Designing a minibinder against endoribonuclease YbeY

The target is endoribonuclease YbeY from Pseudomonadota: MNLSVHVDCNNQEAPKPEAFESWVATALSGDHARWRPTEIAEVSIQVVDSEEMTRFNHQYRGKESDTNVLSFPVDADLQKQTGLLGDLIICSDVVQREAQQQSKTPEHHWAHMTIHGTLHLLGYDHIADEDAELMEAIEVARLAQLSIPNPYNQTENLTQ

The starting binder is: QEVDAEAFLPILKNIDKDDPEEIEIAIKILTAMIIYYKKQGDDEMRREYFEMYREFAYAKFKNR

Backbone model:
């Protein structure tokens, strides 16, 4: 797999670019409807704080709050022809807060959010129950490759 | 043969970013240019056109 991950981050407490590269590569493992492991892939990640994320979430989703990750997939035809998957915006403050609330290490939660966002770039969603079950099963399998526990083992505030 | 990227810039500059149909036209043009420069191995031009693509693609997500 020929993977390129660009990380734009000013926060020294956030994961290093190599960690994001590993998590994106893990998310891309196996077969997907739009993309396969033997293709070229490129992902851009921007790490922001809560104030910046609140502005992005308002601008792009019309919401007044921050959120953990925003995903901006490119169109399927462009992905297939070029390997440009799209962009993630990840909020460091929300990831840290959710990790604490869920009794996770920050690194495990960063990995989960990055894998989750990357699956969105591939066209997975969790609007319908069947789609949510598929996406979560893939997330669990990818996190297990990293020796990270299943984040869905109990009713969590994420599913509320 | 050589594709002159500057030939498409005036068209893209005149796109109305509040008009979904014109946004889709811009996206189609930019998709073709990105694919072209990727096949030519011109990563500088590919990146420049992808930055423009982001501007139009993100415009599709306005909250109106």
């Amino acid at each position: 797999m020929n993977l390129s991950v660009h990380v734009d981050c000013n926060n020294q407490e956030a994961p290093k670019p190599e960690a994001f590269e590993s998590w994106v590569a893990t998310a891309l493992s196996g077969d997907h409807a739009r993309w396969r492991p033997t293709e070229i892939a490129e992902v851009s990640i921007q790490v922001v704080d809560s104030e910046e994320m609140t502005r992005f979430n308002h601008q792009y989703r019309g919401k007044e709050s921050d959120t953990n990750v925003l995903s901006f997939p490119v169109d399927a035809d462009l992905q297939k022809q070029t390997g440009l998957l799209g962009d993630l915006i990840i909020c460091s403050d929300v990831v840290q807060r959710e990790a604490q609330q869920q009794s996770k290490t920050p690194e495990h939660h960063w990995a989960h959010m990055t894998i989750h966002g990357t699956l969105h770039l591939l066209g997975y969603d969790h609007i319908a129950d069947e789609d949510a079950e598929l996406m979560e099963a893939i997330e669990v399998a990818r996190l297990a490759q990293l020796s990270i526990p299943n984040p869905y083992n109990q009713t969590e505030n994420l599913t509320q | 043969q050589e594709v002159d990227a500057e030939a498409f810039l005036p068209i893209l500059k005149n796109i109305d970013k509040d008009d979904p149909e014109e946004i889709e036209i811009a996206i189609k043009i930019l998709t073709a240019m990105i694919i072209y420069y990727k096949k030519q191995g011109d990563d500088e031009m590919r990146r420049e056109y992808f930055e423009m693509y982001r501007e139009f693609a993100y415009a599709k997500f306005k909250n109106r």

Every structure and outcome described here comes from computation, not from experiment.

What does F61N, in the loop after the binder's third helix, do to the starting design? Prediction: binding is essentially unchanged. Phe61 rests against the target's Tyr60 and Phe72, whereas the small, polar Asn61 only grazes target Tyr60 and Arg61. The ring appears dispensable here, and the starting design remains the running best.

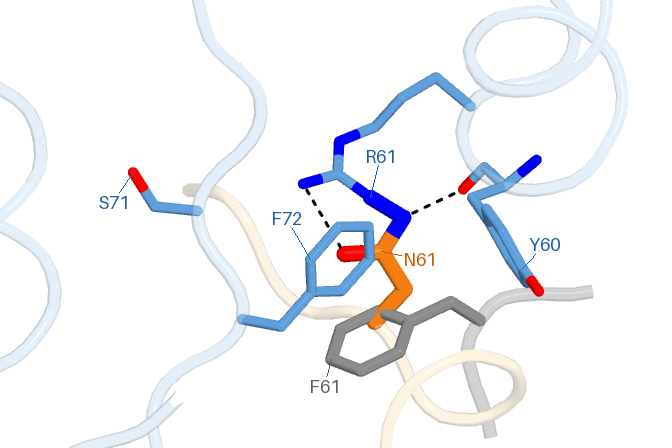
F61N near target Tyr60, Arg61 and Phe72, with the old side chain gray, the new one orange and target residues blue. Dashes in these pictures mark polar contacts in a single prediction; a bond that most other predictions lack is treated as absent in the text.

How does F50K, in the third helix, fare? Prediction: the variant underperforms in silico. Phe50 lies against the target's Val74 and Leu84, and with lysine the binder cannot be placed reliably. A charged side chain is probably a poor partner for this greasy patch, so Phe50 stays.

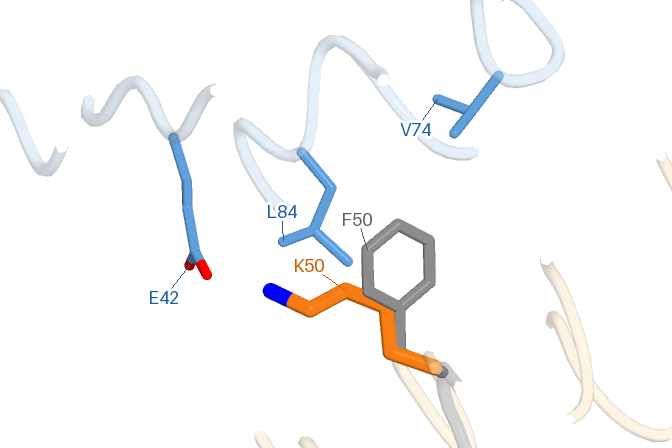
F50K, laid onto the earlier design's pose, with target Glu42, Val74 and Leu84.

And R54N, one turn along the same helix? Prediction: the modelled interface deteriorates. Arg54 hydrogen-bonds to the target's Ser44 and lies against Asp87, forming a salt bridge with it. The variant has no dependable pose, plausibly because asparagine lacks both the reach and the charge. Arg54 is kept.

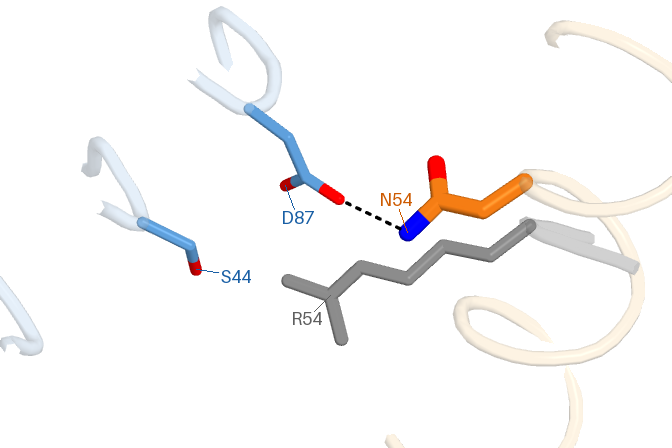
R54N with target Ser44 and Asp87.

What happens with R54K? Prediction: the variant is about level with the running best. Lys54 loses the hydrogen bond to target Ser44 but preserves the salt bridge to Asp87. This suggests that a long, positive side chain is the main requirement here. With nothing gained, arginine remains.

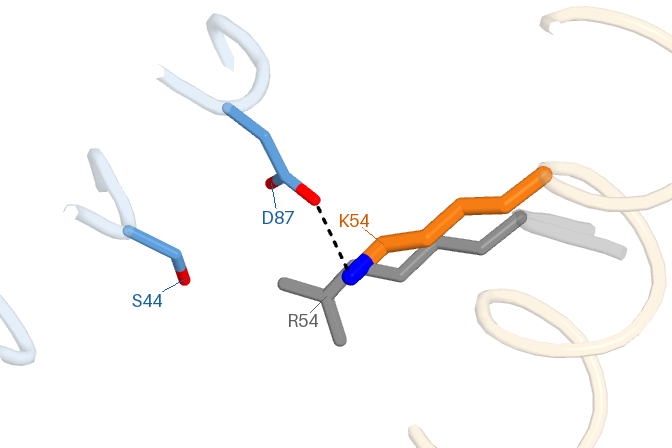
R54K with target Ser44 and Asp87.

Does K62R, in the binder's closing loop, make a difference? Prediction: computed binding holds steady. Lysine and arginine alike only brush the target's Gln59, so exchanging one positive residue for another at this margin seems to matter little. The replacement is not adopted.

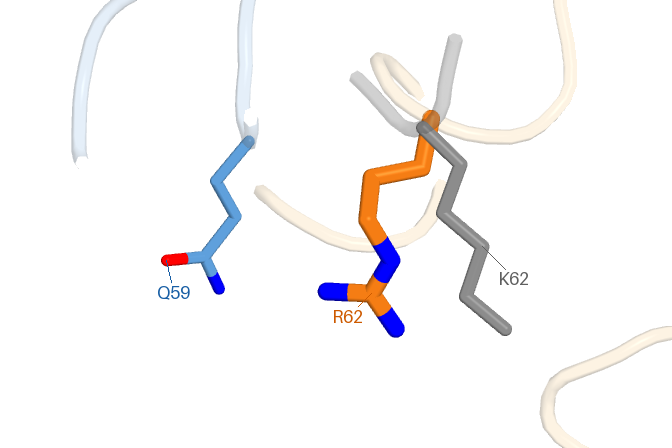
K62R beside target Gln59.

What follows from Y58Q, late in the third helix? Prediction: the variant is inferior by the score. Tyr58 nestles against the target's Tyr60, Phe72 and Asp87, and hydrogen-bonds to that aspartate. With glutamine, no convincing arrangement of the complex emerges. The shorter, neutral side chain may be unable to cover the rings and hold the acid at once. Tyr58 stays.

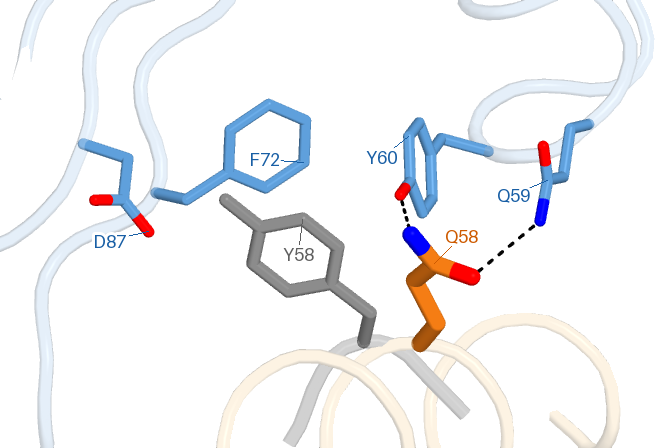
Y58Q with target Gln59, Tyr60, Phe72 and Asp87.

What about R46K, early in the third helix? Prediction: the variant outperforms the running best in silico. Arg46 forms a salt bridge with the target's Glu42, while Lys46 hardly reaches it. The contacts do not explain the gain, though they show that this particular bridge is not required. Lys46 is carried forward.

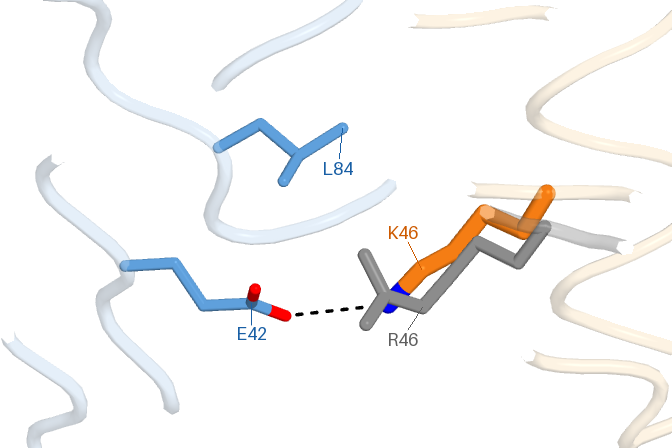
R46K with target Glu42 and Leu84.

How do Y58K/F61Y act together? Prediction: predicted binding is stronger. Lys58 keeps the tyrosine's contacts with target Tyr60, Phe72 and Asp87, and turns the hydrogen bond to Asp87 into a salt bridge. Lysine suits such a site because its hydrocarbon stem can lie along rings while its tip meets an acid. Tyr61 retains contact with target Phe72 and adds Arg61. Neither replacement can take the credit alone, and both enter the running best.

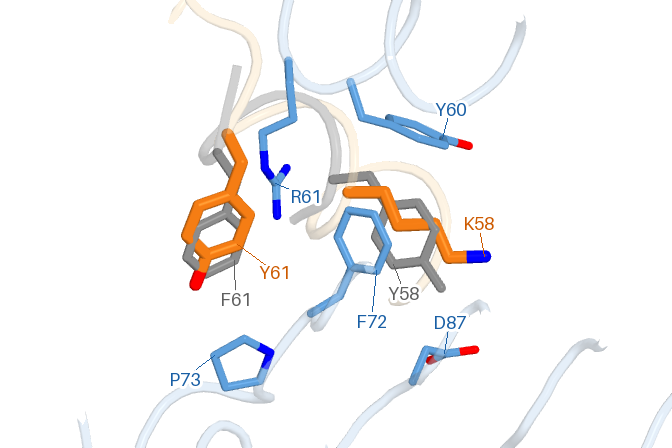
Y58K/F61Y with target Tyr60, Arg61, Phe72 and Asp87.

What does K38F do in the binder's second helix? Prediction: the modelled interface improves. Lys38 lies against the target's Gln81 and Thr82 and hydrogen-bonds to the backbone of Gln81. Phe38 gives up that bond but covers the same residues, so nonpolar contact may serve better here than a charged tip. Phe38 is carried forward.

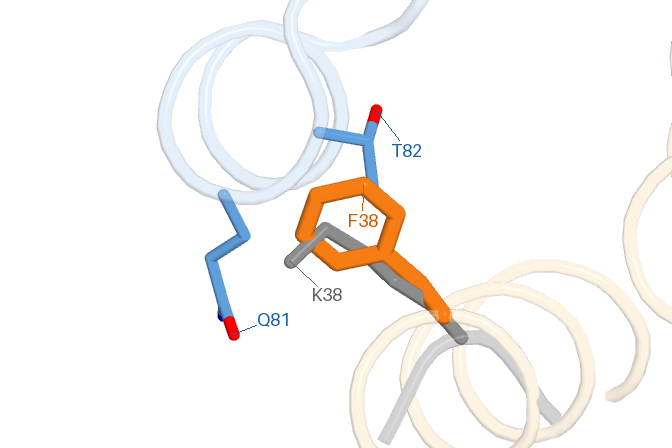
K38F with target Gln81 and Thr82.

How does the same exchange, K58F, play out in the third helix? Prediction: predicted binding is greatly reduced. Phe58 still meets target Tyr60 and Phe72 but loses Asp87 altogether. The binder's Arg47 and Lys60 also lose their salt bridges to target Glu42 and Asp75. Binder Lys46 now pairs with Glu42 and Phe38 reaches target Ile40, evidently without compensating. A ring with no polar group probably leaves Asp87 poorly partnered, and Lys58 stays.

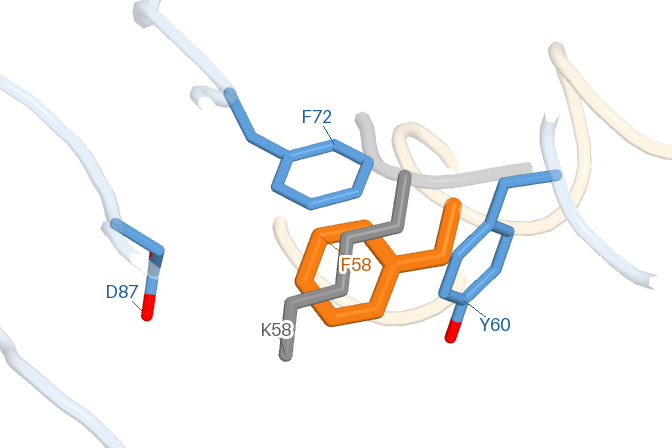
K58F with target Tyr60, Phe72 and Asp87.

What comes of K58H/K62Q? Prediction: the pair underperforms in silico. His58 touches and hydrogen-bonds to target Tyr60 but loses Phe72 and Asp87, while Gln62 settles against target Gln59. The binder's Lys60 parts from Asp75, although its Phe38, Lys46 and Arg54 gain links to Ile40, Glu42 and Ser44, respectively. The lost bridge at position 58 is a likely cause, but the two replacements are not tested separately. Neither is kept.

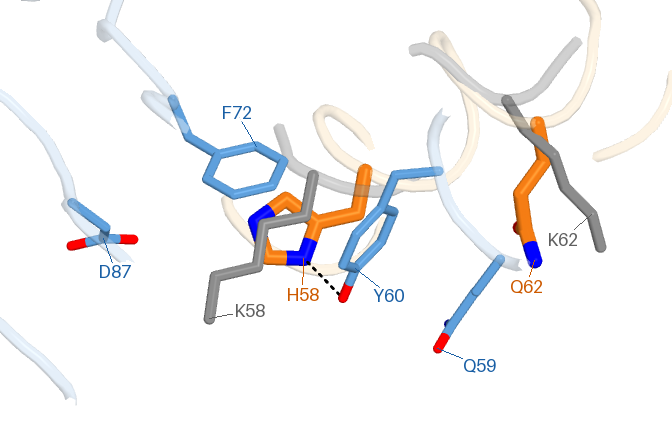
K58H/K62Q with target Gln59, Tyr60, Phe72 and Asp87.

Where does F50M/Y61W lead? Prediction: predicted binding is weaker. Met50 only skims target Val74, Leu78 and Leu84, without the phenylalanine's firm contact. Trp61 keeps target Phe72 and trades Arg61 for Tyr60. Meanwhile the binder's Lys58 loses Asp87, and its Lys46 takes over from Arg47 at Glu42. Either the looser fit at position 50 or the bulkier ring at 61 could be responsible, and the running best stands.

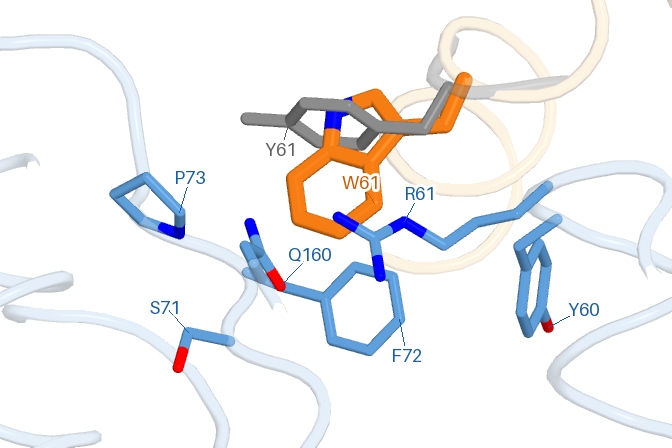
The Y61W replacement with target Tyr60, Arg61 and Phe72.

What is the effect of F50Y/A59L, both in the third helix? Prediction: the variant is superior by the score. Tyr50 preserves an aromatic ring against target Val74 and Leu84. Leu59 leans on target Tyr60, which alanine scarcely reaches, and the binder's Glu55 gains a hydrogen bond to that same tyrosine. Fuller coverage of Tyr60 may explain the gain, though neither replacement is isolated. Both join the running best.

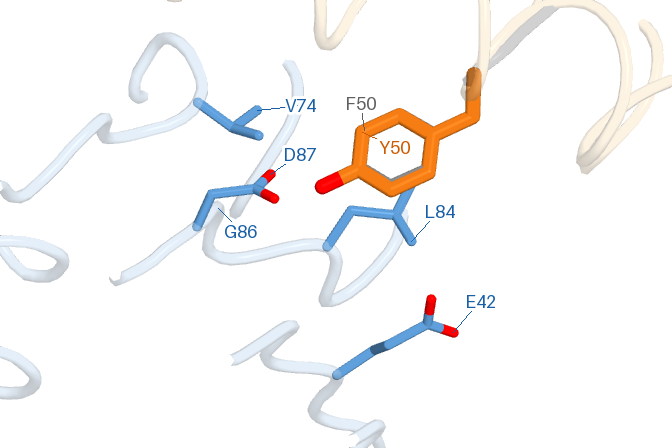
The F50Y replacement with target Glu42, Val74, Leu84 and Asp87.

How does the binder respond to Y53L, midway along that helix? Prediction: there is little change in silico. Tyr53 contacts the target's Val74 and Leu78 and hydrogen-bonds to the backbone of Asp75, whereas Leu53 keeps only Val74. Binder Tyr50 also slips off Val74, and Glu55 lies closer against target Tyr60. The contacts do not show why the losses cost so little. Tyr53 is retained.

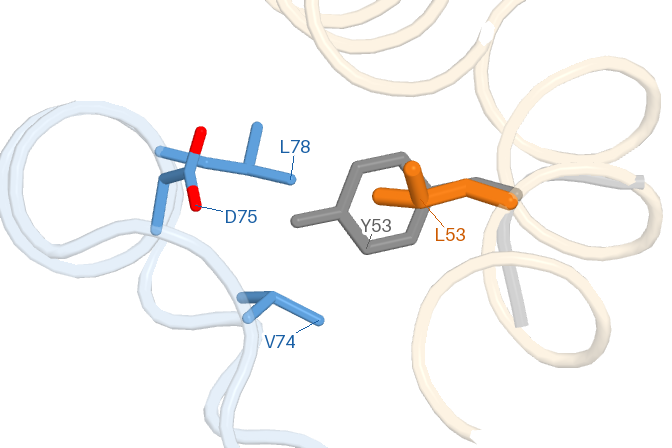
Y53L with target Val74, Asp75 and Leu78.

What about R54W/K60F, also in the third helix? Prediction: the modelled interface deteriorates sharply. Trp54 lies against target Phe72 and Asp87 without the arginine's salt bridge, and Phe60 abandons Asp75 and finds no lasting partner. The binder's Lys58 loses its close fit against Phe72 and Asp87, Glu55 loses its bond to Tyr60, and Asp43 approaches the like-charged target Glu42. New links from binder Lys46 to Glu42 and Tyr50 to Asp87 do not make up for this. Removing two positive charges that face acids is the likely problem, though the blame cannot be divided. Both replacements are dropped.

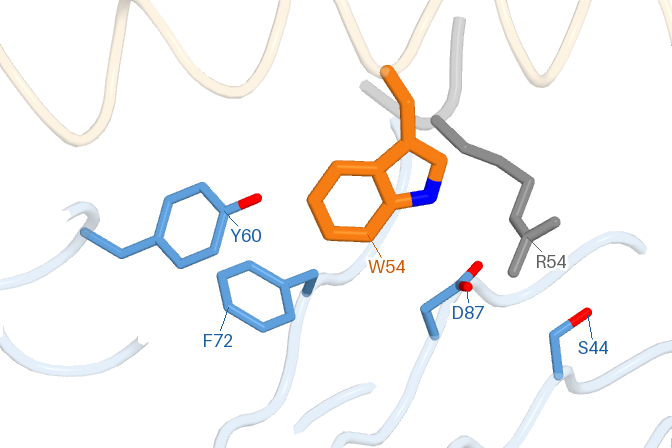
The R54W replacement with target Ser44, Tyr60, Phe72 and Asp87.

What does F38V do in the second helix? Prediction: predicted binding is about the same. The smaller Val38 makes only glancing contact with target Gln81 and Thr82, while binder Tyr61 gains contact with Phe72. A large ring seems unnecessary at position 38, and the earlier gain may owe more to removing lysine. Phe38 stays.

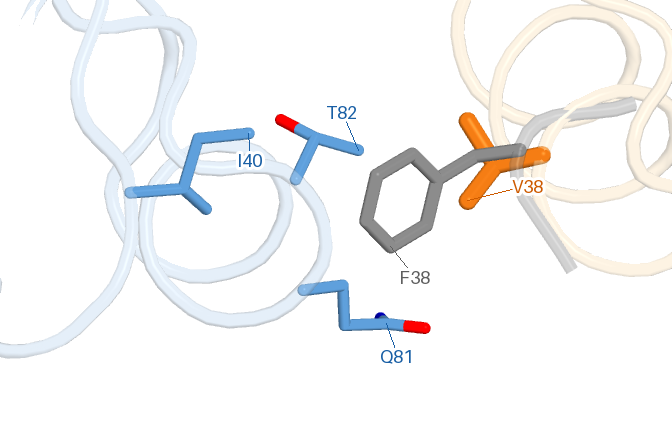
F38V with target Ile40, Gln81 and Thr82.

The best design overall carries K38F/R46K/F50Y/Y58K/A59L/F61Y, far outperforms the start in silico and has a confidently modelled interface. Its sequence is: QEVDAEAFLPILKNIDKDDPEEIEIAIKILTAMIIYYFKQGDDEMKREYYEMYREFAKLKYKNR

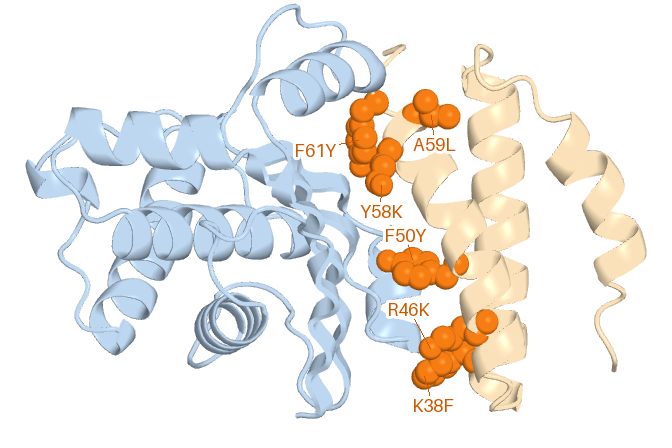
The final complex, with the target pale blue, the binder pale orange and side chains that differ from the start as orange spheres.

What, then, does YbeY want from a binder? The predictions favor long, positive side chains around target Asp87: arginine or lysine at binder position 54, and lysine at 58, where it also lies along target Tyr60 and Phe72. They favor an aromatic ring at 50 over the target's Val74 and Leu84, and a nonpolar residue at 38 beside Gln81 and Thr82. Leucine at 59, against target Tyr60, belongs to a favored pair of replacements.

The binder's Thr31, Ile34 and Ile35 cover target Leu78, and its Arg47 and Lys60 pair with Glu42 and Asp75, though none of these is varied alone. Position 53 tolerates leucine, and loop positions 61 and 62 accept the single replacements tried. The predictions argue against lysine at 50, against asparagine at 54 or glutamine at 58, and most strongly against trading the positive charges that face the target's aspartates for nonpolar rings.